# Side-chain swaps in a minibinder against prefoldin subunit alpha

The target was prefoldin subunit alpha: MKAVYHASLANGSKAEELLKKDDQVSRGSITLVLASSLGIKEAGYFIIVDADENVLAKADQLLQDVAKRYEQGQEVLNKLQEQEQKAMEGFGSILG

The starting minibinder was: GPAKLKSKIRRVVILVLKFMAKNPDLDPWLANKIINNIDLLANVYLDAEKEDAPEKFEAASAELAELLKDESPEVAQEIIDIINQ

Here is the predicted structure of the unmutated complex.
């Protein structure tokens, strides 16, 4: 399952450190992406955690003071997927 | 122009991908950040004609240099040199 969190610029590295320190959460798939890089009109970072429900509950606890669940998380996931698919096309052109 | 920007992007992407292939034991968190910026560069390559493409190239490439400076100062400097050409 995927959870999307939003953190301010000031809190992005703090959020990353908190997730890295936890043995359980740090084994999951974690993506930190600048919101502007996805064309979304938000300041700061999105943090995407792909893990089982019990691990996501732990991530919620770890991040409670530095980030919040993003209400439009599916839009972030869609934009990230579009960027990844476009990147595959770009690699084909670069490496061609 | 866009052709020059595409050439710079190709050079940075290939340089970094070769580095990663030679260093398979990189910290997974660092490797993930490197991959994310390489993906951004691949997108800029397709959009090289857009007005903001030079800025996106410089931002992603500067981040790659920063991420790599402790692992390979030589590769980080090569990226900076490409940015400034």
């Amino acid at each position: 399952m995927k959870a999307v969190y939003h953190a301010s610029l000031a809190n992005g590295s703090k959020a990353e450190e908190l997730l890295k320190k936890d043995d359980q959460v740090s084994r999951g798939s974690i993506t930190l992406v600048l919101a502007s890089s996805l064309g979304i009109k938000e300041a700061g970072y999105f943090i995407i955690v792909d893990a089982d429900e019990n691990v996501l509950a732990k991530a919620d606890q770890l991040l409670q003071d530095v980030a919040k669940r993003y209400e439009q998380g599916q839009e972030v996931l869609n934009k990230l997927q579009e960027q990844e698919q476009k990147a595959m096309e770009g690699f084909g052109s670069i490496l061609g | 122009g866009p052709a020059k920007l595409k050439s710079k992007i190709r050079r940075v992407v290939i340089l970094v991908l070769k580095f990663m292939a030679k260093n398979p034991d990189l910290d997974p968190w660092l490797a993930n950040k490197i991959i994310n910026n390489i993906d951004l560069l691949a997108n800029v390559y397709l959009d090289a004609e857009k007005e903001d493409a030079p800025e996106k190239f410089e931002a992603a490439s500067a981040e790659l240099a920063e991420l790599l400076k402790d692992e390979s100062p030589e590769v980080a400097q090569e990226i900076i040199d490409i940015i400034n050409q």

All structures and effects described here were computed from a structural model, so they are plausible predictions that no measurement has verified.

## The binder's second helix

The first variant, N36V, ranked higher than the starting design. In the binder's second helix, Asn36 had only grazed target Thr31 and Leu32, whereas Val36 rested against Val33 on the same target strand. Binder Leu40 and Asn43 also gained packing against target Gln83. A small nonpolar side chain probably suited the neighboring valine better than an amide did. This variant became the parent sequence, the design on which further swaps were made.

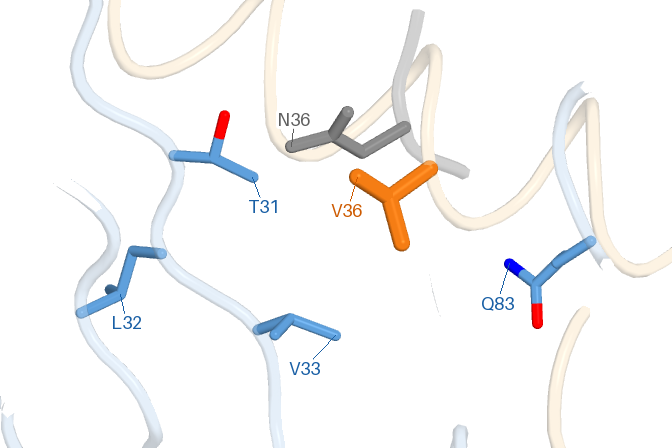
N36V is shown near target Thr31, Leu32, Val33 and Gln83, with the old side chain in gray, the new one in orange and target residues in blue. Only one of the repeated predictions is pictured each time, with dashes for its possible hydrogen bonds; the discussion ignores those that don't recur across predictions.

A42G ranked far lower than the parent sequence and was dropped. Binder Ala42 had nestled against Ala87, Gly90 and Phe91 on the target's C-terminal helix, and with glycine the binder could not be placed reliably. Glycine removes the methyl group and makes a helix more flexible, and either effect could have undermined the fit.

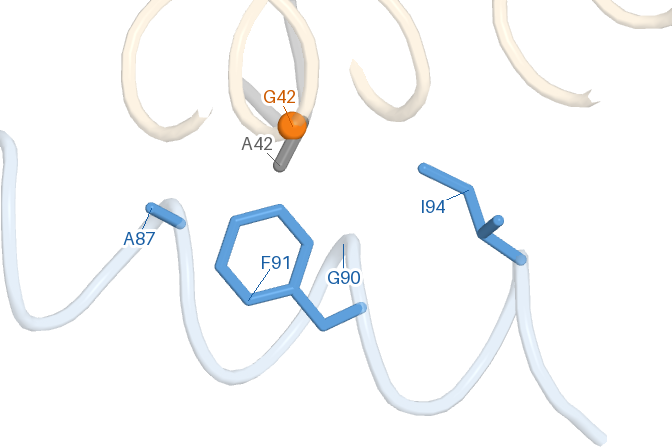
A42G is shown with target Ala87, Gly90, Phe91 and Ile94.

The predicted effect of P28K was strongly positive. Pro28, near the start of the binder's second helix, had made no lasting contact with the target. Lys28 formed hydrogen bonds to the backbone of target Ser26 and Gly28, where a helix gives way to a loop. Carbonyl groups left exposed at the end of a helix are good partners for lysine, which may explain why the swap outweighed the loss of a salt bridge between binder Asp27 and target Lys20. P28K joined N36V in the parent sequence.

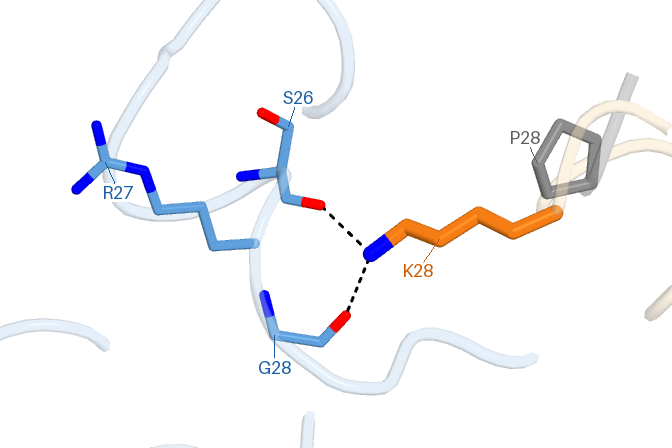
P28K is shown beside target Ser26, Arg27 and Gly28.

## Along the target's C-terminal helix

R10L, in the binder's first helix, was predicted to be highly deleterious and was not kept. Arg10 had both leaned on target Ile94 and donated a hydrogen bond to its backbone. The leucine variant had no dependable binding mode. A leucine side chain cannot make that bond and has a shorter reach, which may have cost the binder its hold near the target's terminus.

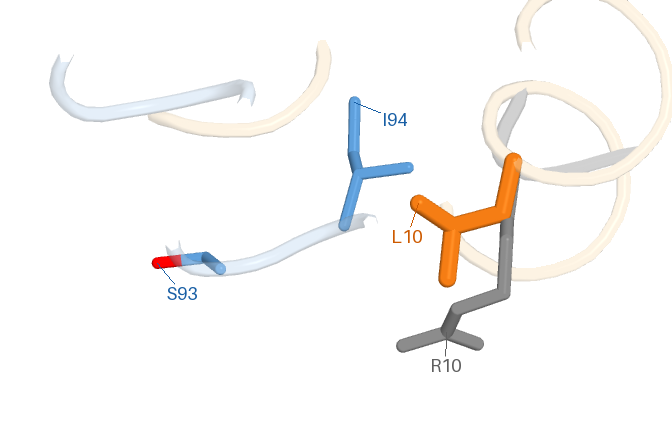
R10L is shown laid onto the parent's pose, with target Ser93 and Ile94.

Together, I35W and D39V were expected to enhance affinity. Binder Ile35 had lacked a consistent partner, but the larger Trp35 reached target Met88 and Phe91. Binder Asp39 had touched target Ala87 while lying near the like charge of Glu84, and Val39 lay against Gln83, Glu84 and Ala87. Added nonpolar contact and relief of repulsion are both plausible causes, although neither swap was tested alone. Two contacts were lost, binder Val36 with target Val33 and binder Leu40 with target Gln83. Both swaps entered the parent sequence.

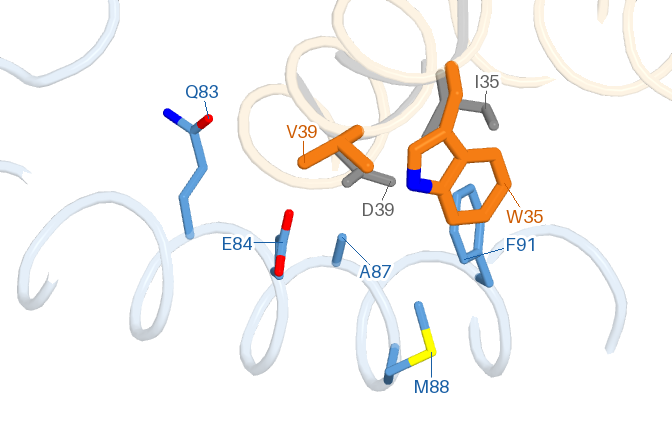
I35W and D39V are shown with target Gln83, Glu84, Ala87, Met88 and Phe91.

The variant combining R10V and N32H ranked much lower, and neither swap was retained. Binder Val10 still touched target Ile94 but lacked arginine's hydrogen bond. Binder His32 bonded to the backbone of target Ile30 and pressed on Thr31, two residues that Asn32 had merely brushed. Elsewhere, binder Val13 lost target Phe91 and binder Val39 lost target Glu84. The earlier R10L result cast suspicion on the loss of arginine, but a cost from His32 could not be excluded.

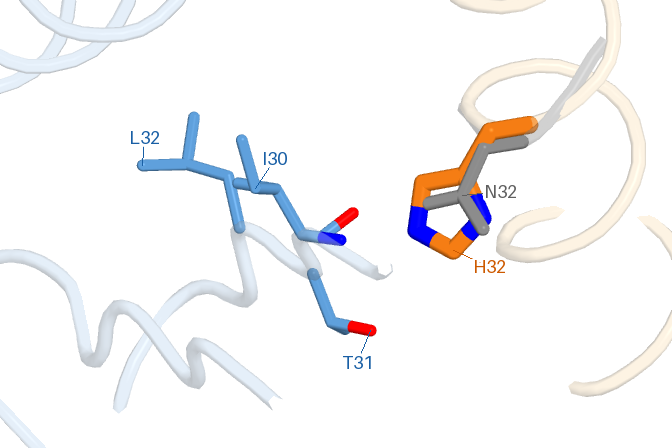
N32H is shown next to target Ile30, Thr31 and Leu32.

With D47W, the design was predicted to bind far worse. Binder Asp47 had formed a salt bridge with target Lys86, and tryptophan found no stable contact in its place. Packing also lapsed between binder Asn43 and target Lys86, and between binder Val39 and target Glu84. Aromatic bulk was apparently no substitute for a complementary charge, and Asp47 stayed.

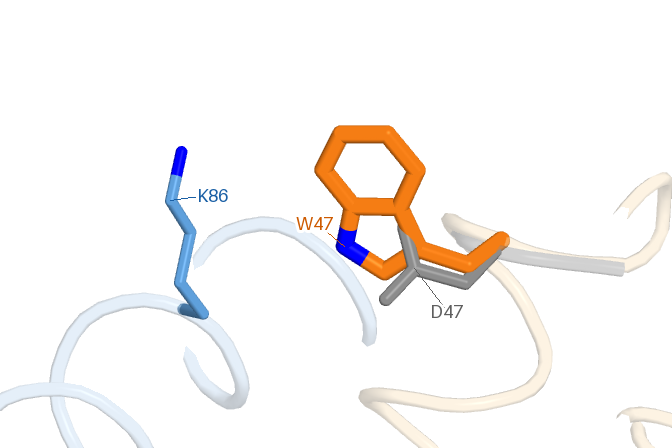
D47W is shown with target Lys86.

## Around the target's shorter helices

L40V had a negative predicted effect and was set aside. In the parent sequence, binder Leu40 sat against target Ser37, while the shorter valine only skimmed Ser37 and Gln83. Binder Val36 regained its contact with target Val33, but this did not compensate. Leucine's extra reach, or its greater preference for helices, may account for the difference.

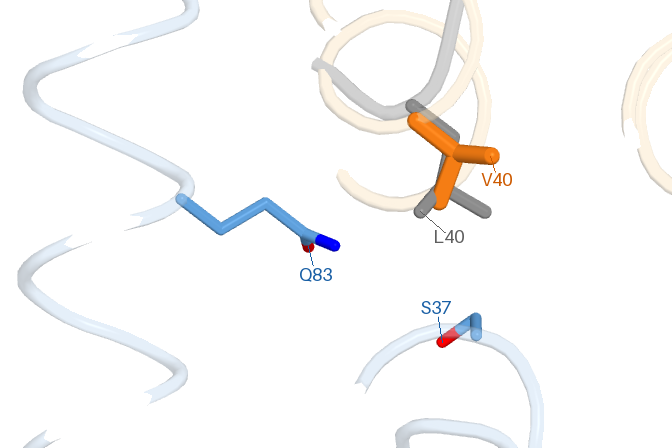
L40V is shown with target Ser37 and Gln83.

Pairing W29D with D47F was expected to reduce affinity sharply, so the parent sequence stood. Binder Trp29 had covered a broad patch made of target Glu16, Leu19, Lys20, Ser26 and Ile30, while binder Asp47 had paired with target Lys86. The model gave no trustworthy arrangement for the variant. Aspartate is probably too small and polar to replace an indole ring, but the charge at position 47 was removed too, so the damage could not be assigned to one swap.

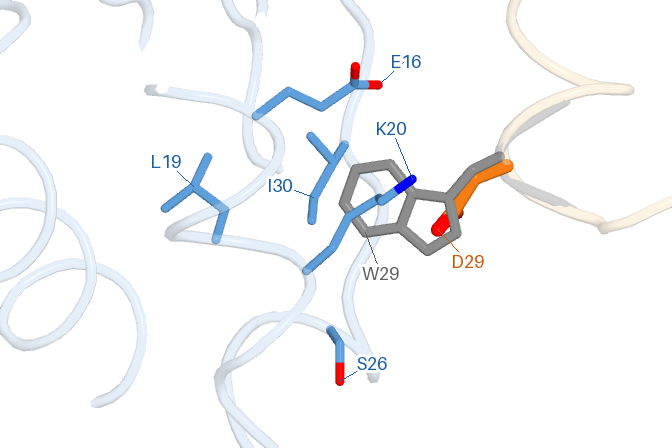
W29D is shown among target Glu16, Leu19, Lys20, Ser26 and Ile30.

## The surface from target Gln83 to Phe91

A42L ranked lower than the parent sequence and was discarded. Binder Leu42 kept alanine's contacts with target Ala87, Gly90 and Phe91 and added Ile94. However, binder Val13, Trp35 and Ile38 all lost touch with target Phe91, while binder Leu17 picked it up. The larger side chain seems to have disturbed the packing around that ring.

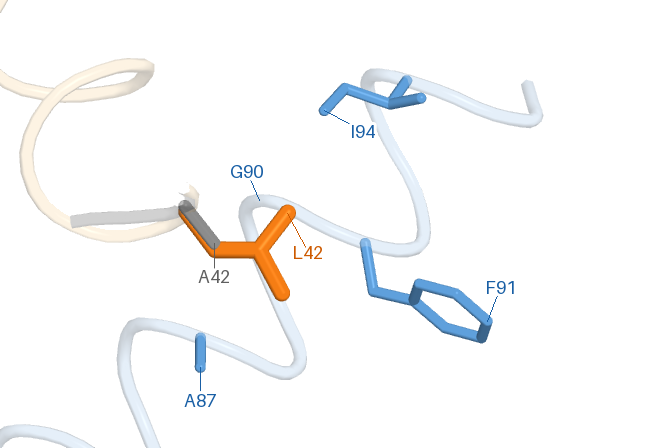
A42L is shown facing target Ala87, Gly90, Phe91 and Ile94.

A42M was predicted to be deleterious as well. Binder Met42 touched the same target residues as leucine had, and this time only binder Val13 parted from target Phe91. Taken with the glycine and leucine variants, this suggested a space sized for a methyl group, where added bulk was costly and having no side chain was costlier still. Ala42 remained.

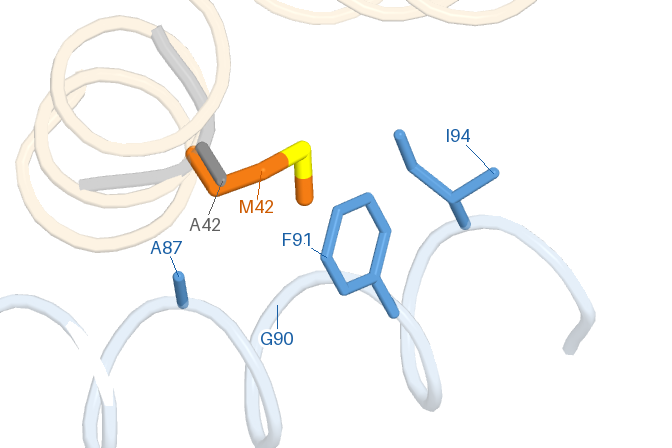
A42M is shown against target Ala87, Gly90, Phe91 and Ile94.

The predicted effect of N32Q with N43L was strongly negative, and both were left out. Binder Gln32 gained a hydrogen bond to the backbone of target Ile30. Binder Leu43 still lay against target Gln83 and Lys86 but could not reproduce the bond from Asn43 to the Gln83 backbone. The salt bridge from binder Asp47 to target Lys86 also disappeared, as did the contacts of binder Val39 with target Glu84 and binder Leu40 with target Ser37. Asn43 may have helped align this region, though the double swap did not isolate its role.

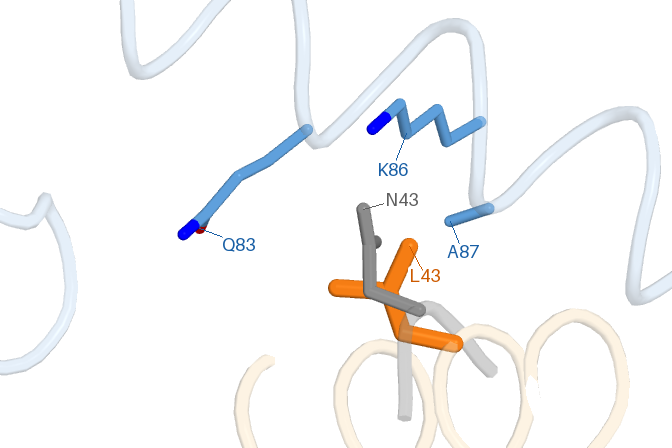
N43L is shown with target Gln83, Lys86 and Ala87.

A variant carrying N32S and W35F ranked far lower and went no further. Binder Ser32 made only glancing contact with target Ile30, much as asparagine had. The clearer structural change was at binder position 35, where phenylalanine failed to maintain tryptophan's contacts with target Met88 and Phe91. The smaller ring may have been unable to span the gap, although serine could also have contributed.

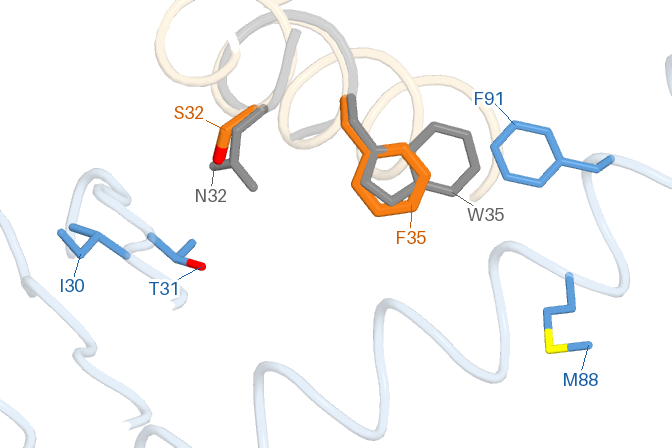
W35F and N32S are shown with target Ile30, Thr31, Met88 and Phe91.

## Near target Ser26 and Ile94

R10H combined with K28R was predicted to bind much worse, leaving the parent sequence unchanged. Binder His10 preserved both the packing and the backbone hydrogen bond with target Ile94, and binder Arg28 bonded to the backbone of target Ser26 and Gly28 just as lysine had. The only contact lost was between binder Val13 and target Phe91, so the contacts did little to explain a drop this large.

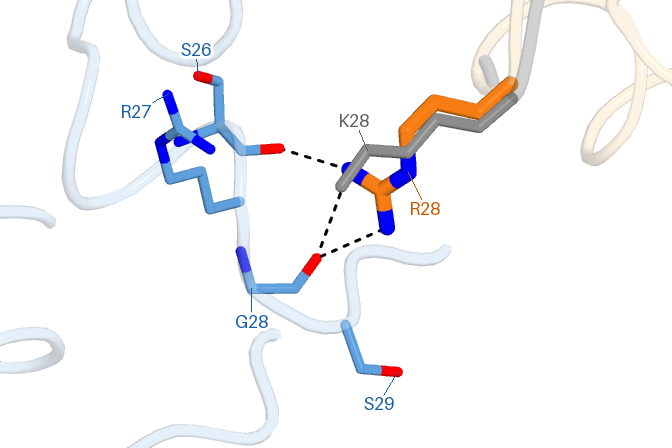
K28R is shown near target Ser26, Arg27, Gly28 and Ser29.

W29R and I38Y together were predicted to be severely deleterious, and neither was adopted. Binder Trp29 had lain on the patch around target Leu19 and Ile30, and binder Ile38 against target Phe91, but the variant could not be positioned with any certainty. Arginine may have fitted poorly beside target Lys20, or tyrosine may have crowded Phe91. As before, Trp29 was not changed alone, so its importance remained an inference.

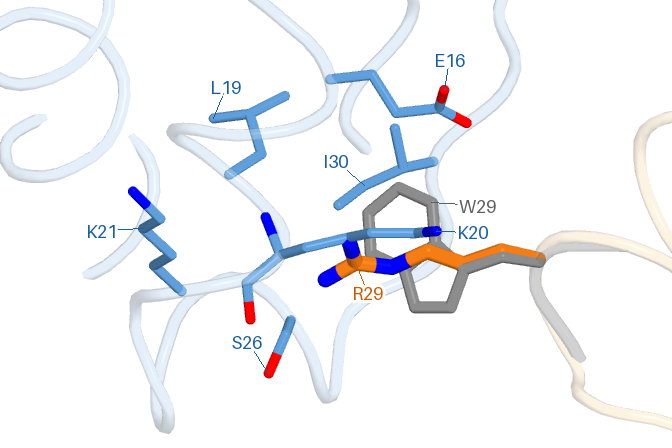
W29R is shown laid onto the parent's pose, with target Glu16, Leu19, Lys20, Lys21, Ser26 and Ile30.

## Around target Lys86 and Glu16

D47R was expected to reduce affinity greatly and was rejected. The swap removed the salt bridge to target Lys86, and binder Arg47, now bearing the same charge as that lysine, settled on no other target residue. Every replacement of Asp47 had ranked far lower, consistent with a need for negative charge at this spot.

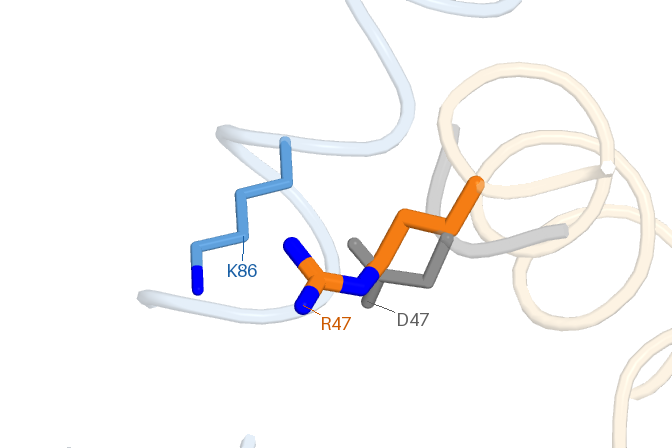
D47R is shown beside target Lys86.

L46N ranked far lower than the parent sequence, so leucine was kept. Binder Leu46 had lain across target Lys86, Glu89 and Gly90, whereas Asn46 made hydrogen bonds to the backbone of Lys86 and Gly90. Binder Asn43 gained packing and a backbone bond with target Ala87, while binder Ala42 lost target Gly90. The backbone of a helix is already largely hydrogen-bonded within itself, so the new bonds probably repaid little of the lost nonpolar packing.

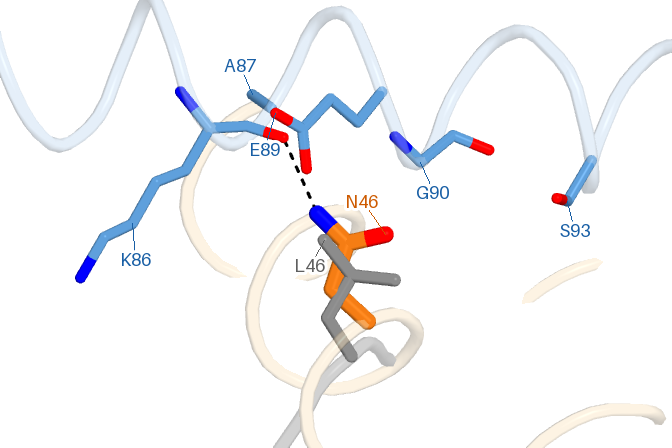
L46N is shown with target Lys86, Ala87, Glu89, Gly90 and Ser93.

K33V had a large negative predicted effect and was not carried forward. Binder Lys33 had made a salt bridge with target Glu16, despite lying close to the positive charge of target Lys20. With valine, no convincing complex emerged. The attraction to Glu16 appeared to matter more than any repulsion from Lys20.

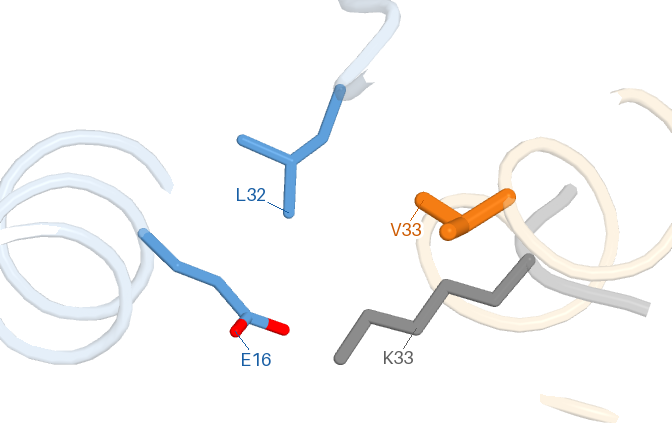
K33V is shown with target Glu16 and Leu32.

The K33Y variant was predicted to bind far worse, and Lys33 was retained. Binder Tyr33 found a contact with target Leu32, but the salt bridge to Glu16 was gone and binder Trp29 lost target Ser26. Since a small aliphatic residue and a large aromatic one both fared poorly, the missing positive charge was the likeliest shared cause.

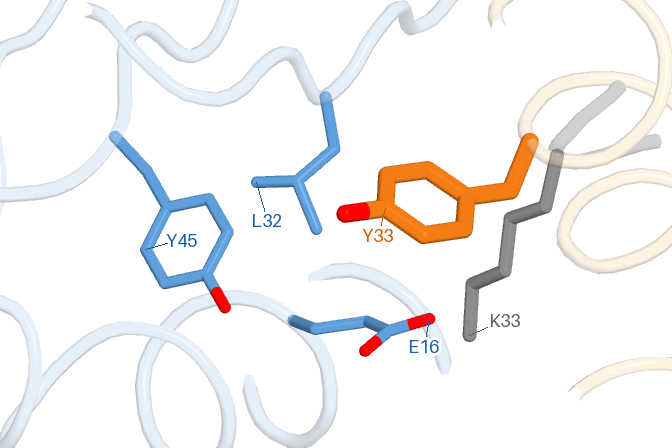
K33Y is shown with the target's Glu16, Leu32 and Tyr45.

## The whole interface

The best design overall carried P28K, I35W, N36V and D39V. It ranked far higher than the starting design, and its interface was modelled with confidence.

Its sequence was: GPAKLKSKIRRVVILVLKFMAKNPDLDKWLANKIWVNIVLLANVYLDAEKEDAPEKFEAASAELAELLKDESPEVAQEIIDIINQ

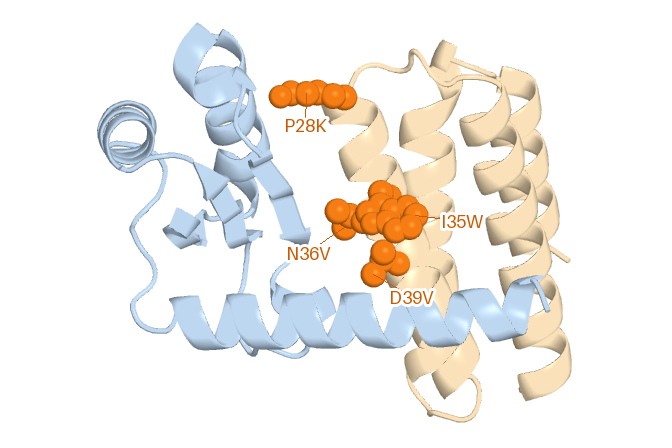
The whole final complex is shown with the target in pale blue, the binder in pale orange and the side chains that differ from the start as orange spheres.

The predictions favored a binder that covered the target's C-terminal helix with closely fitted nonpolar side chains. Binder Val13, Trp35, Ile38 and Ala42 gathered around target Phe91, while binder Ile14 and Tyr45 helped cover target Ile94. On the binder, position 42 did best with alanine, and positions 40 and 46 with leucine. Tryptophan at 35 and valine at 39 were favored as a pair. Valine was also preferred to asparagine at 36, although its contact did not persist in the final model.

Around this core, the predictions favored matched charges and hydrogen bonds to the target's backbone. Single swaps supported a binder aspartate at 47 opposite target Lys86, a lysine at 33 opposite target Glu16, and a lysine at 28 reaching target Ser26 and Gly28. They also supported an arginine at 10 beside target Ile94. The case for the broad ring of binder Trp29 and the amide of binder Asn43 rested on their contacts and on paired swaps.

The changes to avoid, by these predictions, were removing either salt bridge, shrinking or enlarging binder Ala42, shortening binder Leu40, and trading the packing of binder Leu46 for polar bonds. New contacts tended to be favored where the old side chain had contributed little, and disfavored where they displaced a close fit or a well-placed charge.